A binder for this site on NudJ, a phosphatase from Oxalobacter, had to cover exposed aromatic and aliphatic side chains while accommodating the charges and backbone polar groups between them. Structures and binding effects alike were computed, not measured, and may be mistaken.

Target sequence: MIKPEITVATVIEKDNRFLLVEEETEYGILLNQPAGHLEADESLAEAAVRETLEETACELIPEALVGVYLLQYNLKNNEKVSFLRFTFTGDIGLKQDRPLDPDILRTVWMTYEEIVACPERHRSALVLKSIDDYRKGQRMPLSVLSTFFVERK

Starting minibinder, 64 residues: MSDELVNVDDLSPEDRELAMEAYRRQQARSEEAGREYTEEAFEDYLAMQTYENLERMAEIVRSE

Folding the sequences together gives this model.
């Protein structure tokens, strides 16, 4: 039995540009959607709002799910890694005056062509896959996501 | 296939070298921050990429 890490991410397009973050990682300074792990006592949509605010200083209003992605690969030491990522889209507010998460160097707005032209900067396969699915019009209603809490604190 | 992730052990020496060069070019820009990246980090990075993206990396290296 595998236990994937549950993550959320957000694809935002404005004026033919996509919102990405440059993040310091163990593999270099790489591009990704605003993204992070699901935490205790929040829904998947709430996690997306929280991660977008923390990583871009923008408040997300989630409108749809773009896709659900299972990414599985092996590290050099043969450790199996599994991520289950829920990628959202929606509307965002203006960038607020607040510090970003420590590993986030900056937000960037890039055209699709700019993103395709720098493959060596992509954090993973999901960066471009999520954008391609978004551009094809892939949208699922948020009602496909249900969260059941025992007791919400 | 566009969704197939790279199996590093299946790469030809040429494909591996082209991906390594693309990765080194990206790392050279970020090494001014003092981070050192290993061959293990490179292989782990590649394991998260598709073969399609690897081919785009190769095209960039060959064009220069």
């Amino acid at each position: 039995m595998i236990k994937p890490e549950i993550t959320v991410a957000t694809v935002i397009e404005k004026d033919n540009r996509f919102l990405l973050v440059e993040e310091e990682t163990e593999y270099g300074i790489l591009l990704n959607q605003p993204a992070g792990h699901l935490e205790a006592d929040e829904s998947l949509a709430e996690a997306a709002v929280r991660e977008t605010l923390e990583e871009t200083a923008c408040e997300l209003i989630p409108e749809a799910l773009v896709g659900v992605y299972l990414l599985q690969y092996n590290l050099k030491n043969n450790e199996k890694v599994s991520f289950l990522r829920f990628t959202f889209t929606g509307d965002i507010g203006l960038k607020q005056d607040r510090p970003l998460d420590p590993d986030i160097l900056r937000t960037v707005w890039m055209t699709y062509e700019e993103i395709v032209a720098c493959p060596e900067r992509h954090r993973s396969a999901l960066v471009l896959k999520s954008i391609d699915d978004y551009r094809k019009g892939q949208r699922m209603p948020l009602s496909v996501l249900s969260t059941f809490f025992v007791e919400r604190k | 296939m566009s969704d197939e992730l790279v199996n590093v052990d299946d790469l030809s020496p040429e494909d591996r070298e082209l991906a390594m060069e693309a990765y080194r070019r990206q790392q050279a820009r970020s090494e001014e921050a003092g981070r050192e990246y290993t061959e293990e980090a490179f292989e782990d990075y590649l394991a998260m990429q598709t073969y399609e993206n690897l081919e785009r990396m190769a095209e960039i290296v060959r064009s220069e």

In this first working design, the second helix lay against target Y27, L30 and Y73, the first helix near target I29 and E120, and the third over target P119. All substitutions were in the binder, and only improved variants were carried forward.

Our model suggested that R to N at position 35 with D to Y at position 44 hindered recognition of the target. Loop residue N35 traded a salt bridge to target E24 for a hydrogen bond. In the second helix, Y44 still touched target Y27 and L75 but lost the hydrogen bond to the target K76 backbone.

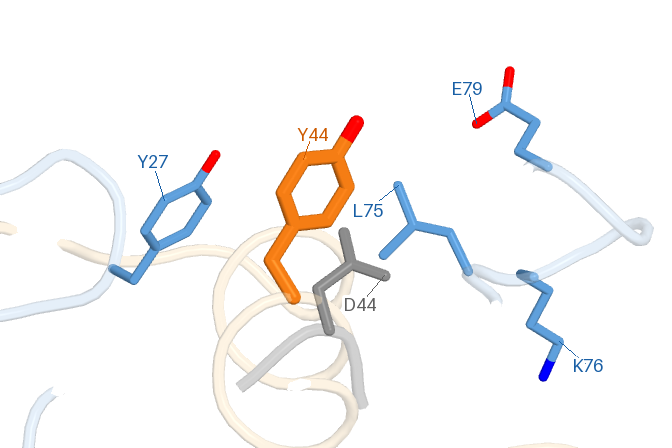
D to Y at position 44, with the old side chain gray, the new one orange, and target Y27, L75 and K76 blue. In every panel, a dashed line is a polar contact in that particular model; the text follows the consensus of the predictions, so the two can differ.

Under L to A at position 5, R to D at 29, Y to Q at 45 and I to V at 60, predicted binding was far worse. A5 gave up packing against target L71 and Y73, and Q45, in the second helix, no longer reached target L30. Lost nonpolar cover was a plausible cause.

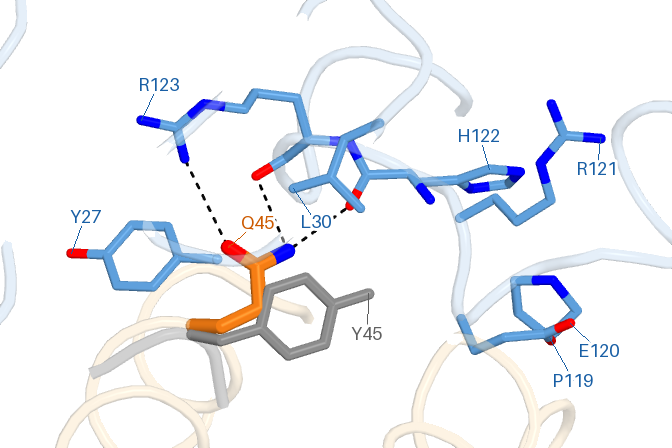
Y to Q at position 45, near target Y27, L30 and H122.

E to W at position 43 with Y to K at 45 probably impaired binding, as modelled. W43 could not keep the salt bridge to target K76, while K45 lost target Y27 and a hydrogen bond to the target H122 backbone.

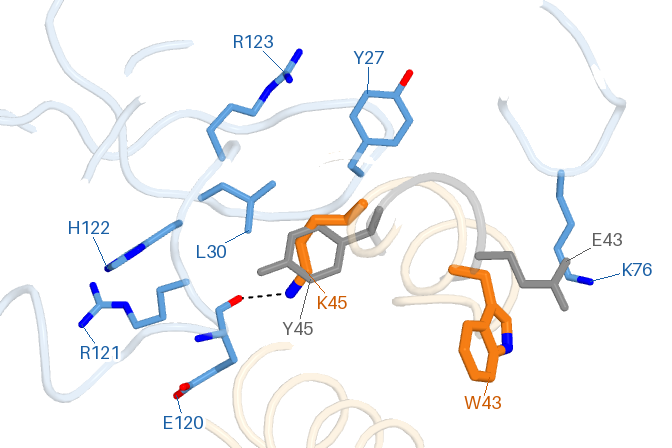
Y to K at position 45 and E to W at 43, with target Y27, L30 and K76.

The change of R to L at position 35 and M to L at 48 was predicted to be neutral for binding. L35 replaced its salt bridge with packing against target I29. In the second helix, L48 retained target Y27, Y73 and S124, suggesting that leucine could stand in for methionine. Neither substitution was kept.

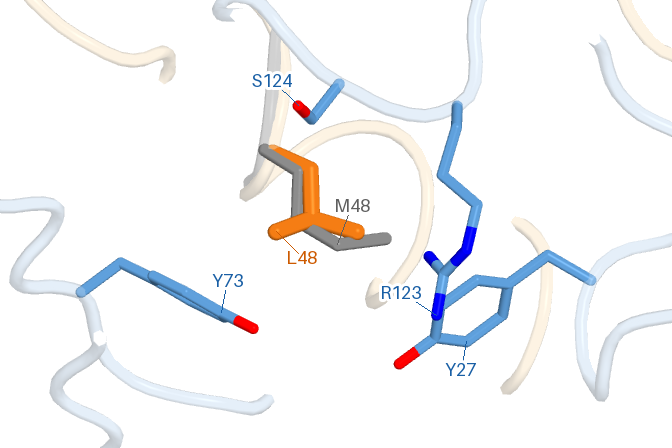
M to L at position 48, among target Y27, Y73, R123 and S124.

With Q to Y at position 26 and T to I at 50, computed affinity fell. Y26, in the first helix, added packing against target I29, and I50 settled against target A125. Neighbouring Q49 lost a hydrogen bond to the target R123 backbone, but the contacts offered no clear explanation.

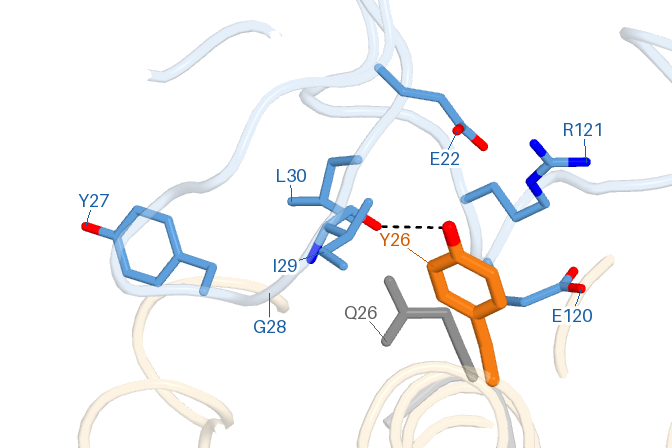
Q to Y at position 26, near target I29, E120 and R121.

The model suggested that Y to D at position 45 with I to L at 60 hindered recognition. The short, charged D45 lost target L30 and the hydrogen bonds to the target backbone. In the third helix, L60 slipped off target P119.

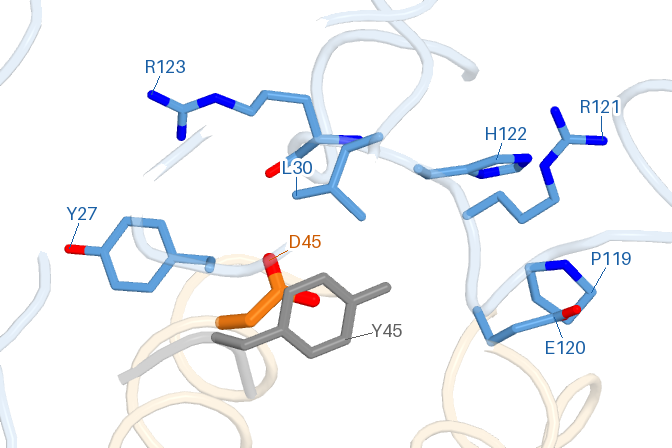
Y to D at position 45, with target Y27, L30 and E120.

Under D to E at position 3, A to G at 47, M to E at 48 and Q to N at 49, modelled binding was worse. E48 gained a salt bridge to target R123, perhaps too little to repay burying a charge. G47 only grazed target Y73, and the shorter N49 lost its hydrogen bonds to the backbone of target H122 and R123.

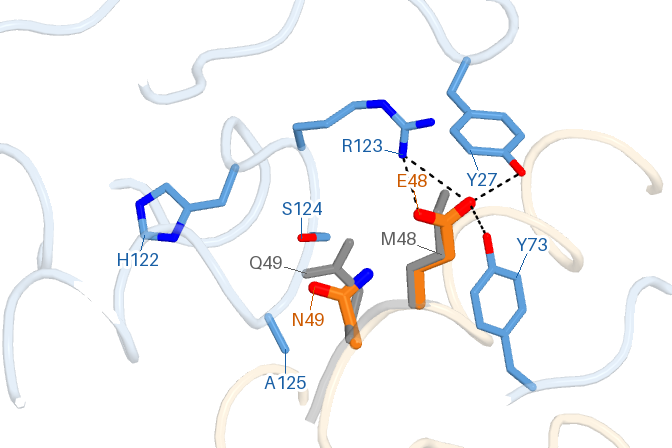
M to E at position 48 and Q to N at 49, near target Y73, H122 and R123.

Y to R at position 45 with A to V at 47 was predicted to impair binding severely. No reliable pose emerged, so the fate of their earlier contacts with target Y27, L30 and Y73 could not be read.

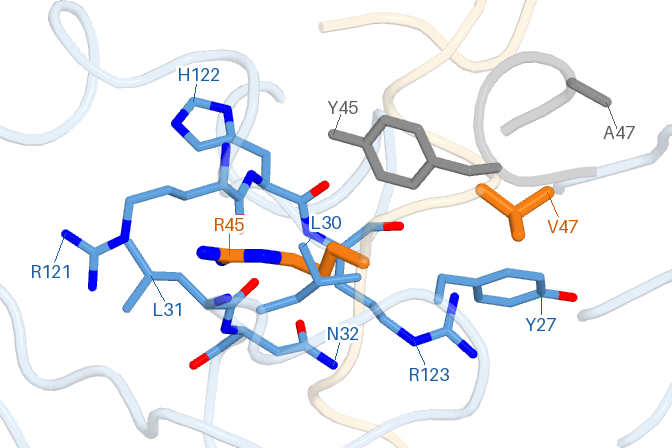
Y to R at position 45 and A to V at 47, laid onto the earlier pose beside target Y27 and L30.

The change of Q to A at position 26 and Y to I at 37 helped predicted binding, and both entered the working design. A26 stayed against target E120 and R121, while binder Q27 took over the hydrogen bond to the target I29 backbone. Loop residue I37 kept only target Y27. Smaller side chains may have let their neighbours settle better.

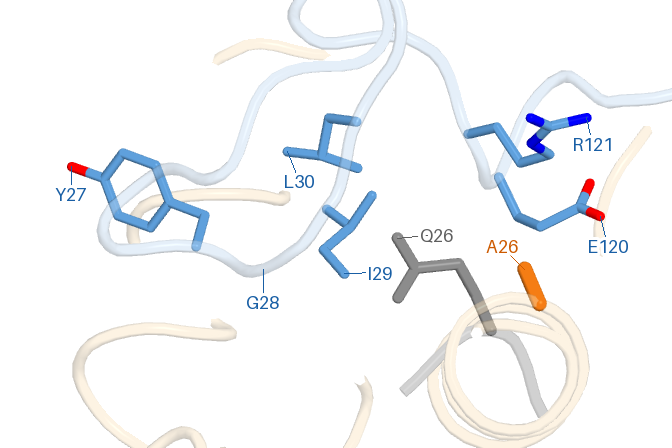
Q to A at position 26, near target I29, E120 and R121.

With A to L at position 22, R to K at 35, I to Y at 37 and N to Q at 53, expected affinity fell. Q53 added a hydrogen bond to the target P119 backbone, but first-helix residues L22 and A26 lost target E120, and binder Y23 lost its bond to the target Y27 backbone. That helix seemed less well seated.

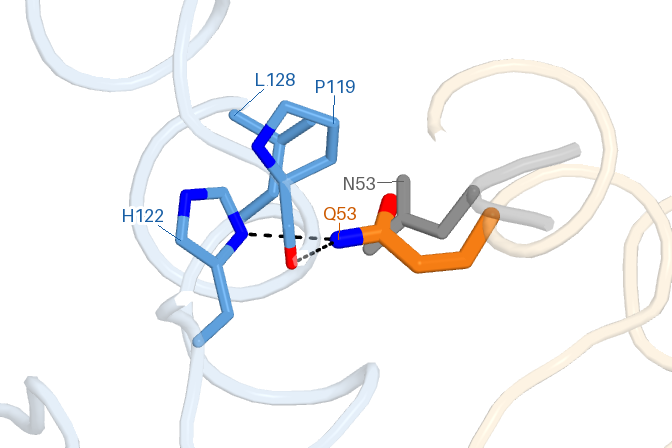
N to Q at position 53, with target P119, H122 and L128.

Our model suggested that D to F at position 44 with I to F at 60 hindered recognition. Like tyrosine before it, F44 kept the packing but not the hydrogen bond to target K76. F60 moved from target P119 to target E120.

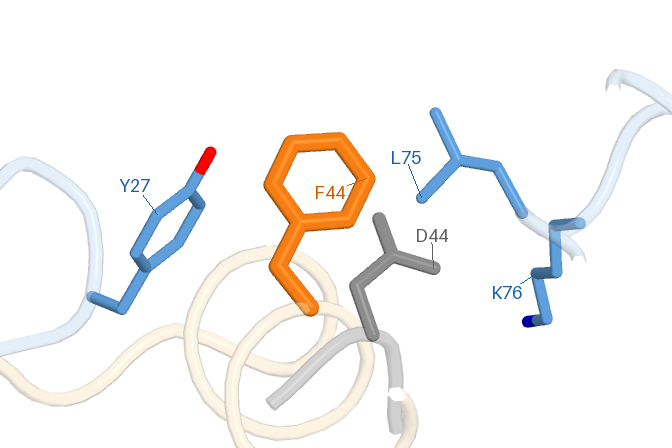
D to F at position 44, beside target Y27, L75 and K76.

Under A to L at position 22 and E to F at 43, predicted binding was worse. L22 again lost target E120. F43 touched target K76 but, like tryptophan, offered it no countercharge.

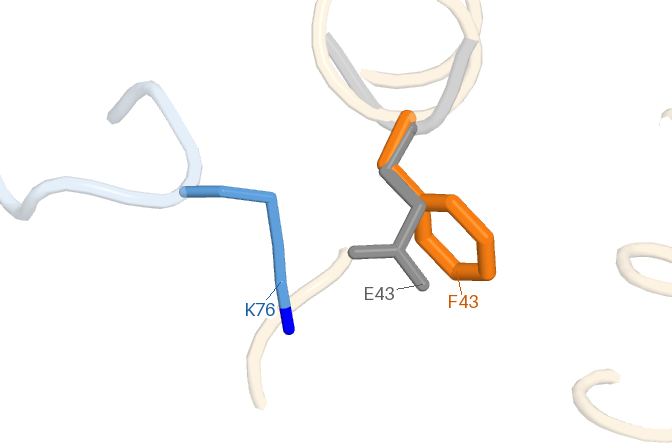
E to F at position 43, beside target K76.

A to P at position 33, Y to V at 45, Q to I at 49 and R to P at 56 probably impaired binding greatly, according to the model. The binder could not be placed with confidence, leaving no contacts to compare. On chemical grounds, P56 might have disrupted the third helix, and I49 had no side chain capable of hydrogen bonding.

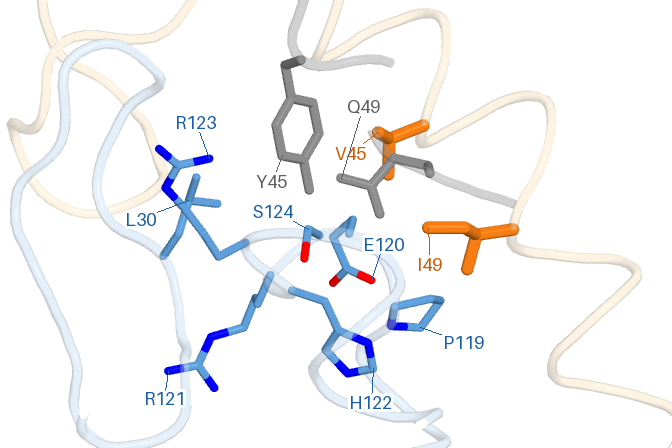
Y to V at position 45 and Q to I at 49, laid onto the earlier pose near target L30 and H122.

The change of S to T at position 30, Y to F at 45, A to S at 47 and N to Q at 53 helped computed binding, and all were carried forward. F45 kept target L30 without tyrosine's hydrogen bonds, suggesting that the ring mattered more than the hydroxyl. S47 gained a hydrogen bond to the target N74 backbone, and Q53 met target A125. Their contributions could not be separated.

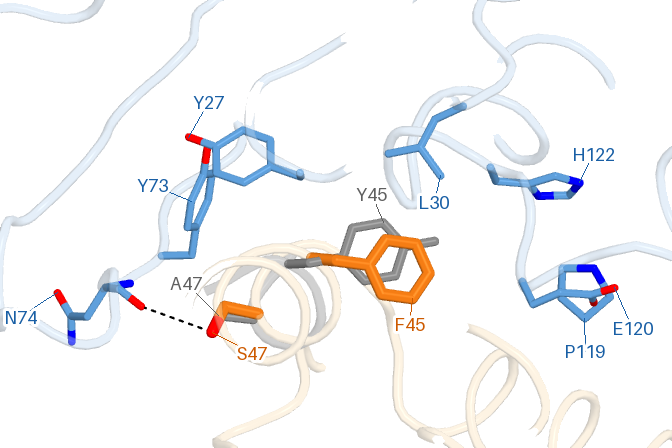
Y to F at position 45 and A to S at 47, with target L30, Y73 and N74.

With A to Q at position 26 and R to V at 29, predicted affinity fell sharply. In the first helix, V29 lost arginine's contact with target R121, while Q26 picked that residue up. Since a close pairing of like charges also disappeared, the contacts did not explain so large a drop.

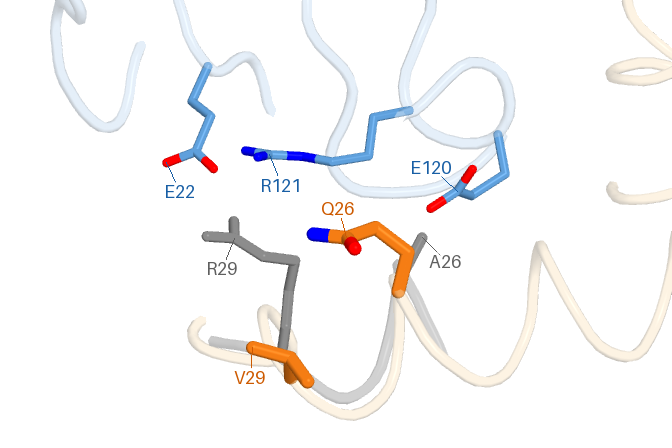
A to Q at position 26 and R to V at 29, near target E120 and R121.

The model suggested that Q to S at position 27, E to Y at 32, F to H at 45 and Q to T at 53 greatly hindered recognition. S27 lost target G28 and I29, and loop residue Y32 gave up target L105 and a salt bridge to target R106. New hydrogen bonds from H45 to the target backbone apparently did not compensate.

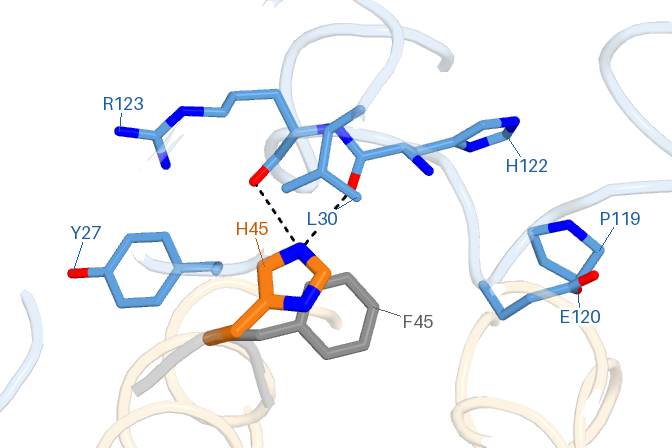
F to H at position 45, among target Y27, L30, H122 and R123.

Under A to L at position 22 and E to D at 43, modelled binding was better, and both joined the working design. D43 preserved the salt bridge to target K76. This time L22 held against target E120, while T30 gained packing against target I29. Leucine's fit may have depended on the surrounding substitutions.

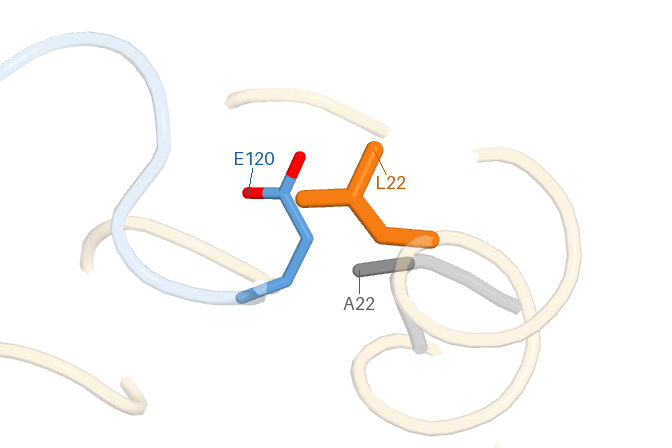
A to L at position 22, beside target E120.

M to K at position 20, E to G at 32, I to Y at 37 and F to Y at 45 were predicted to impair binding. Y45 regained hydrogen bonds to the target backbone, but G32 lost target L105 and R106, and Y37 left target Y27. Position 20 made no lasting contact before or after.

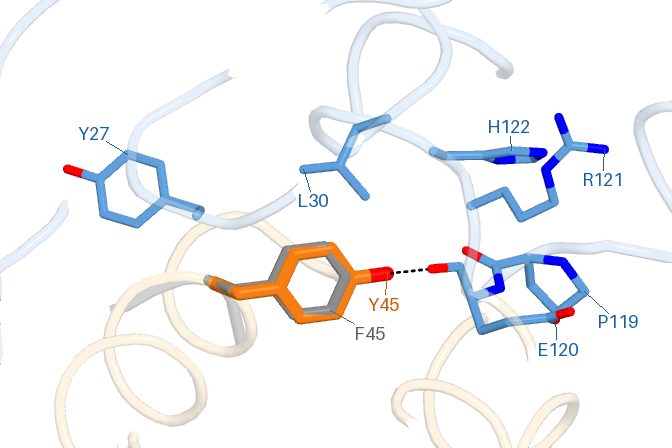
F to Y at position 45, near target L30, P119 and E120.

The change of Y to I at position 23 and Q to Y at 49 hurt predicted binding badly. I23 lost the hydrogen bond to the target Y27 backbone, presumably for lack of a hydroxyl. Y49 kept its bond to target H122 but lost target S124, and binder E32 came away from target L105 and R106.

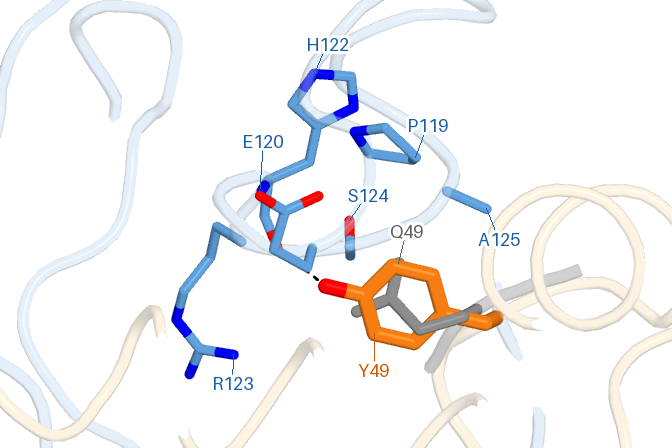
Q to Y at position 49, with target H122, R123 and S124.

The best design overall carried L22, A26, T30, I37, D43, F45, S47 and Q53. It was predicted to bind far better than the start, with a confidently modelled interface.

Final sequence: MSDELVNVDDLSPEDRELAMELYRRAQARTEEAGREITEEAFDDFLSMQTYEQLERMAEIVRSE

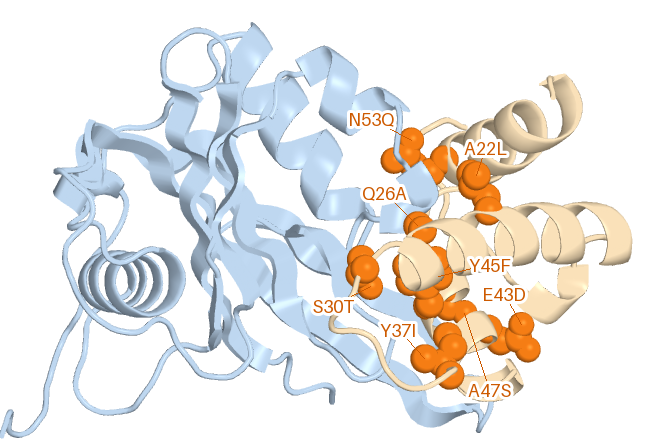
The final complex, with the target pale blue, the binder pale orange and side chains that differ from the start as orange spheres.

The predictions favored a nonpolar centre on the binder: phenylalanine or tyrosine at position 45 against target Y27 and L30, and methionine or leucine at 48 against target Y27 and Y73. At the flanks, L5 covered target L71 and Y73, and I60 covered target P119. Acidic side chains suited positions 32 and 43, opposite target R106 and K76. Binder Y23, Q27, D44 and Q49 supplied hydrogen bonds to the target backbone, and a small residue suited position 26.

The predictions disfavored variants with aromatics at 43 or 44, a charge at 48, a replacement for Q49, or a charged, smaller or more polar residue than tyrosine or phenylalanine at 45. Because every variant combined substitutions, these preferences remained inferences. Overall, the model favored preserving the nonpolar centre and its polar rim over adding contacts at their expense.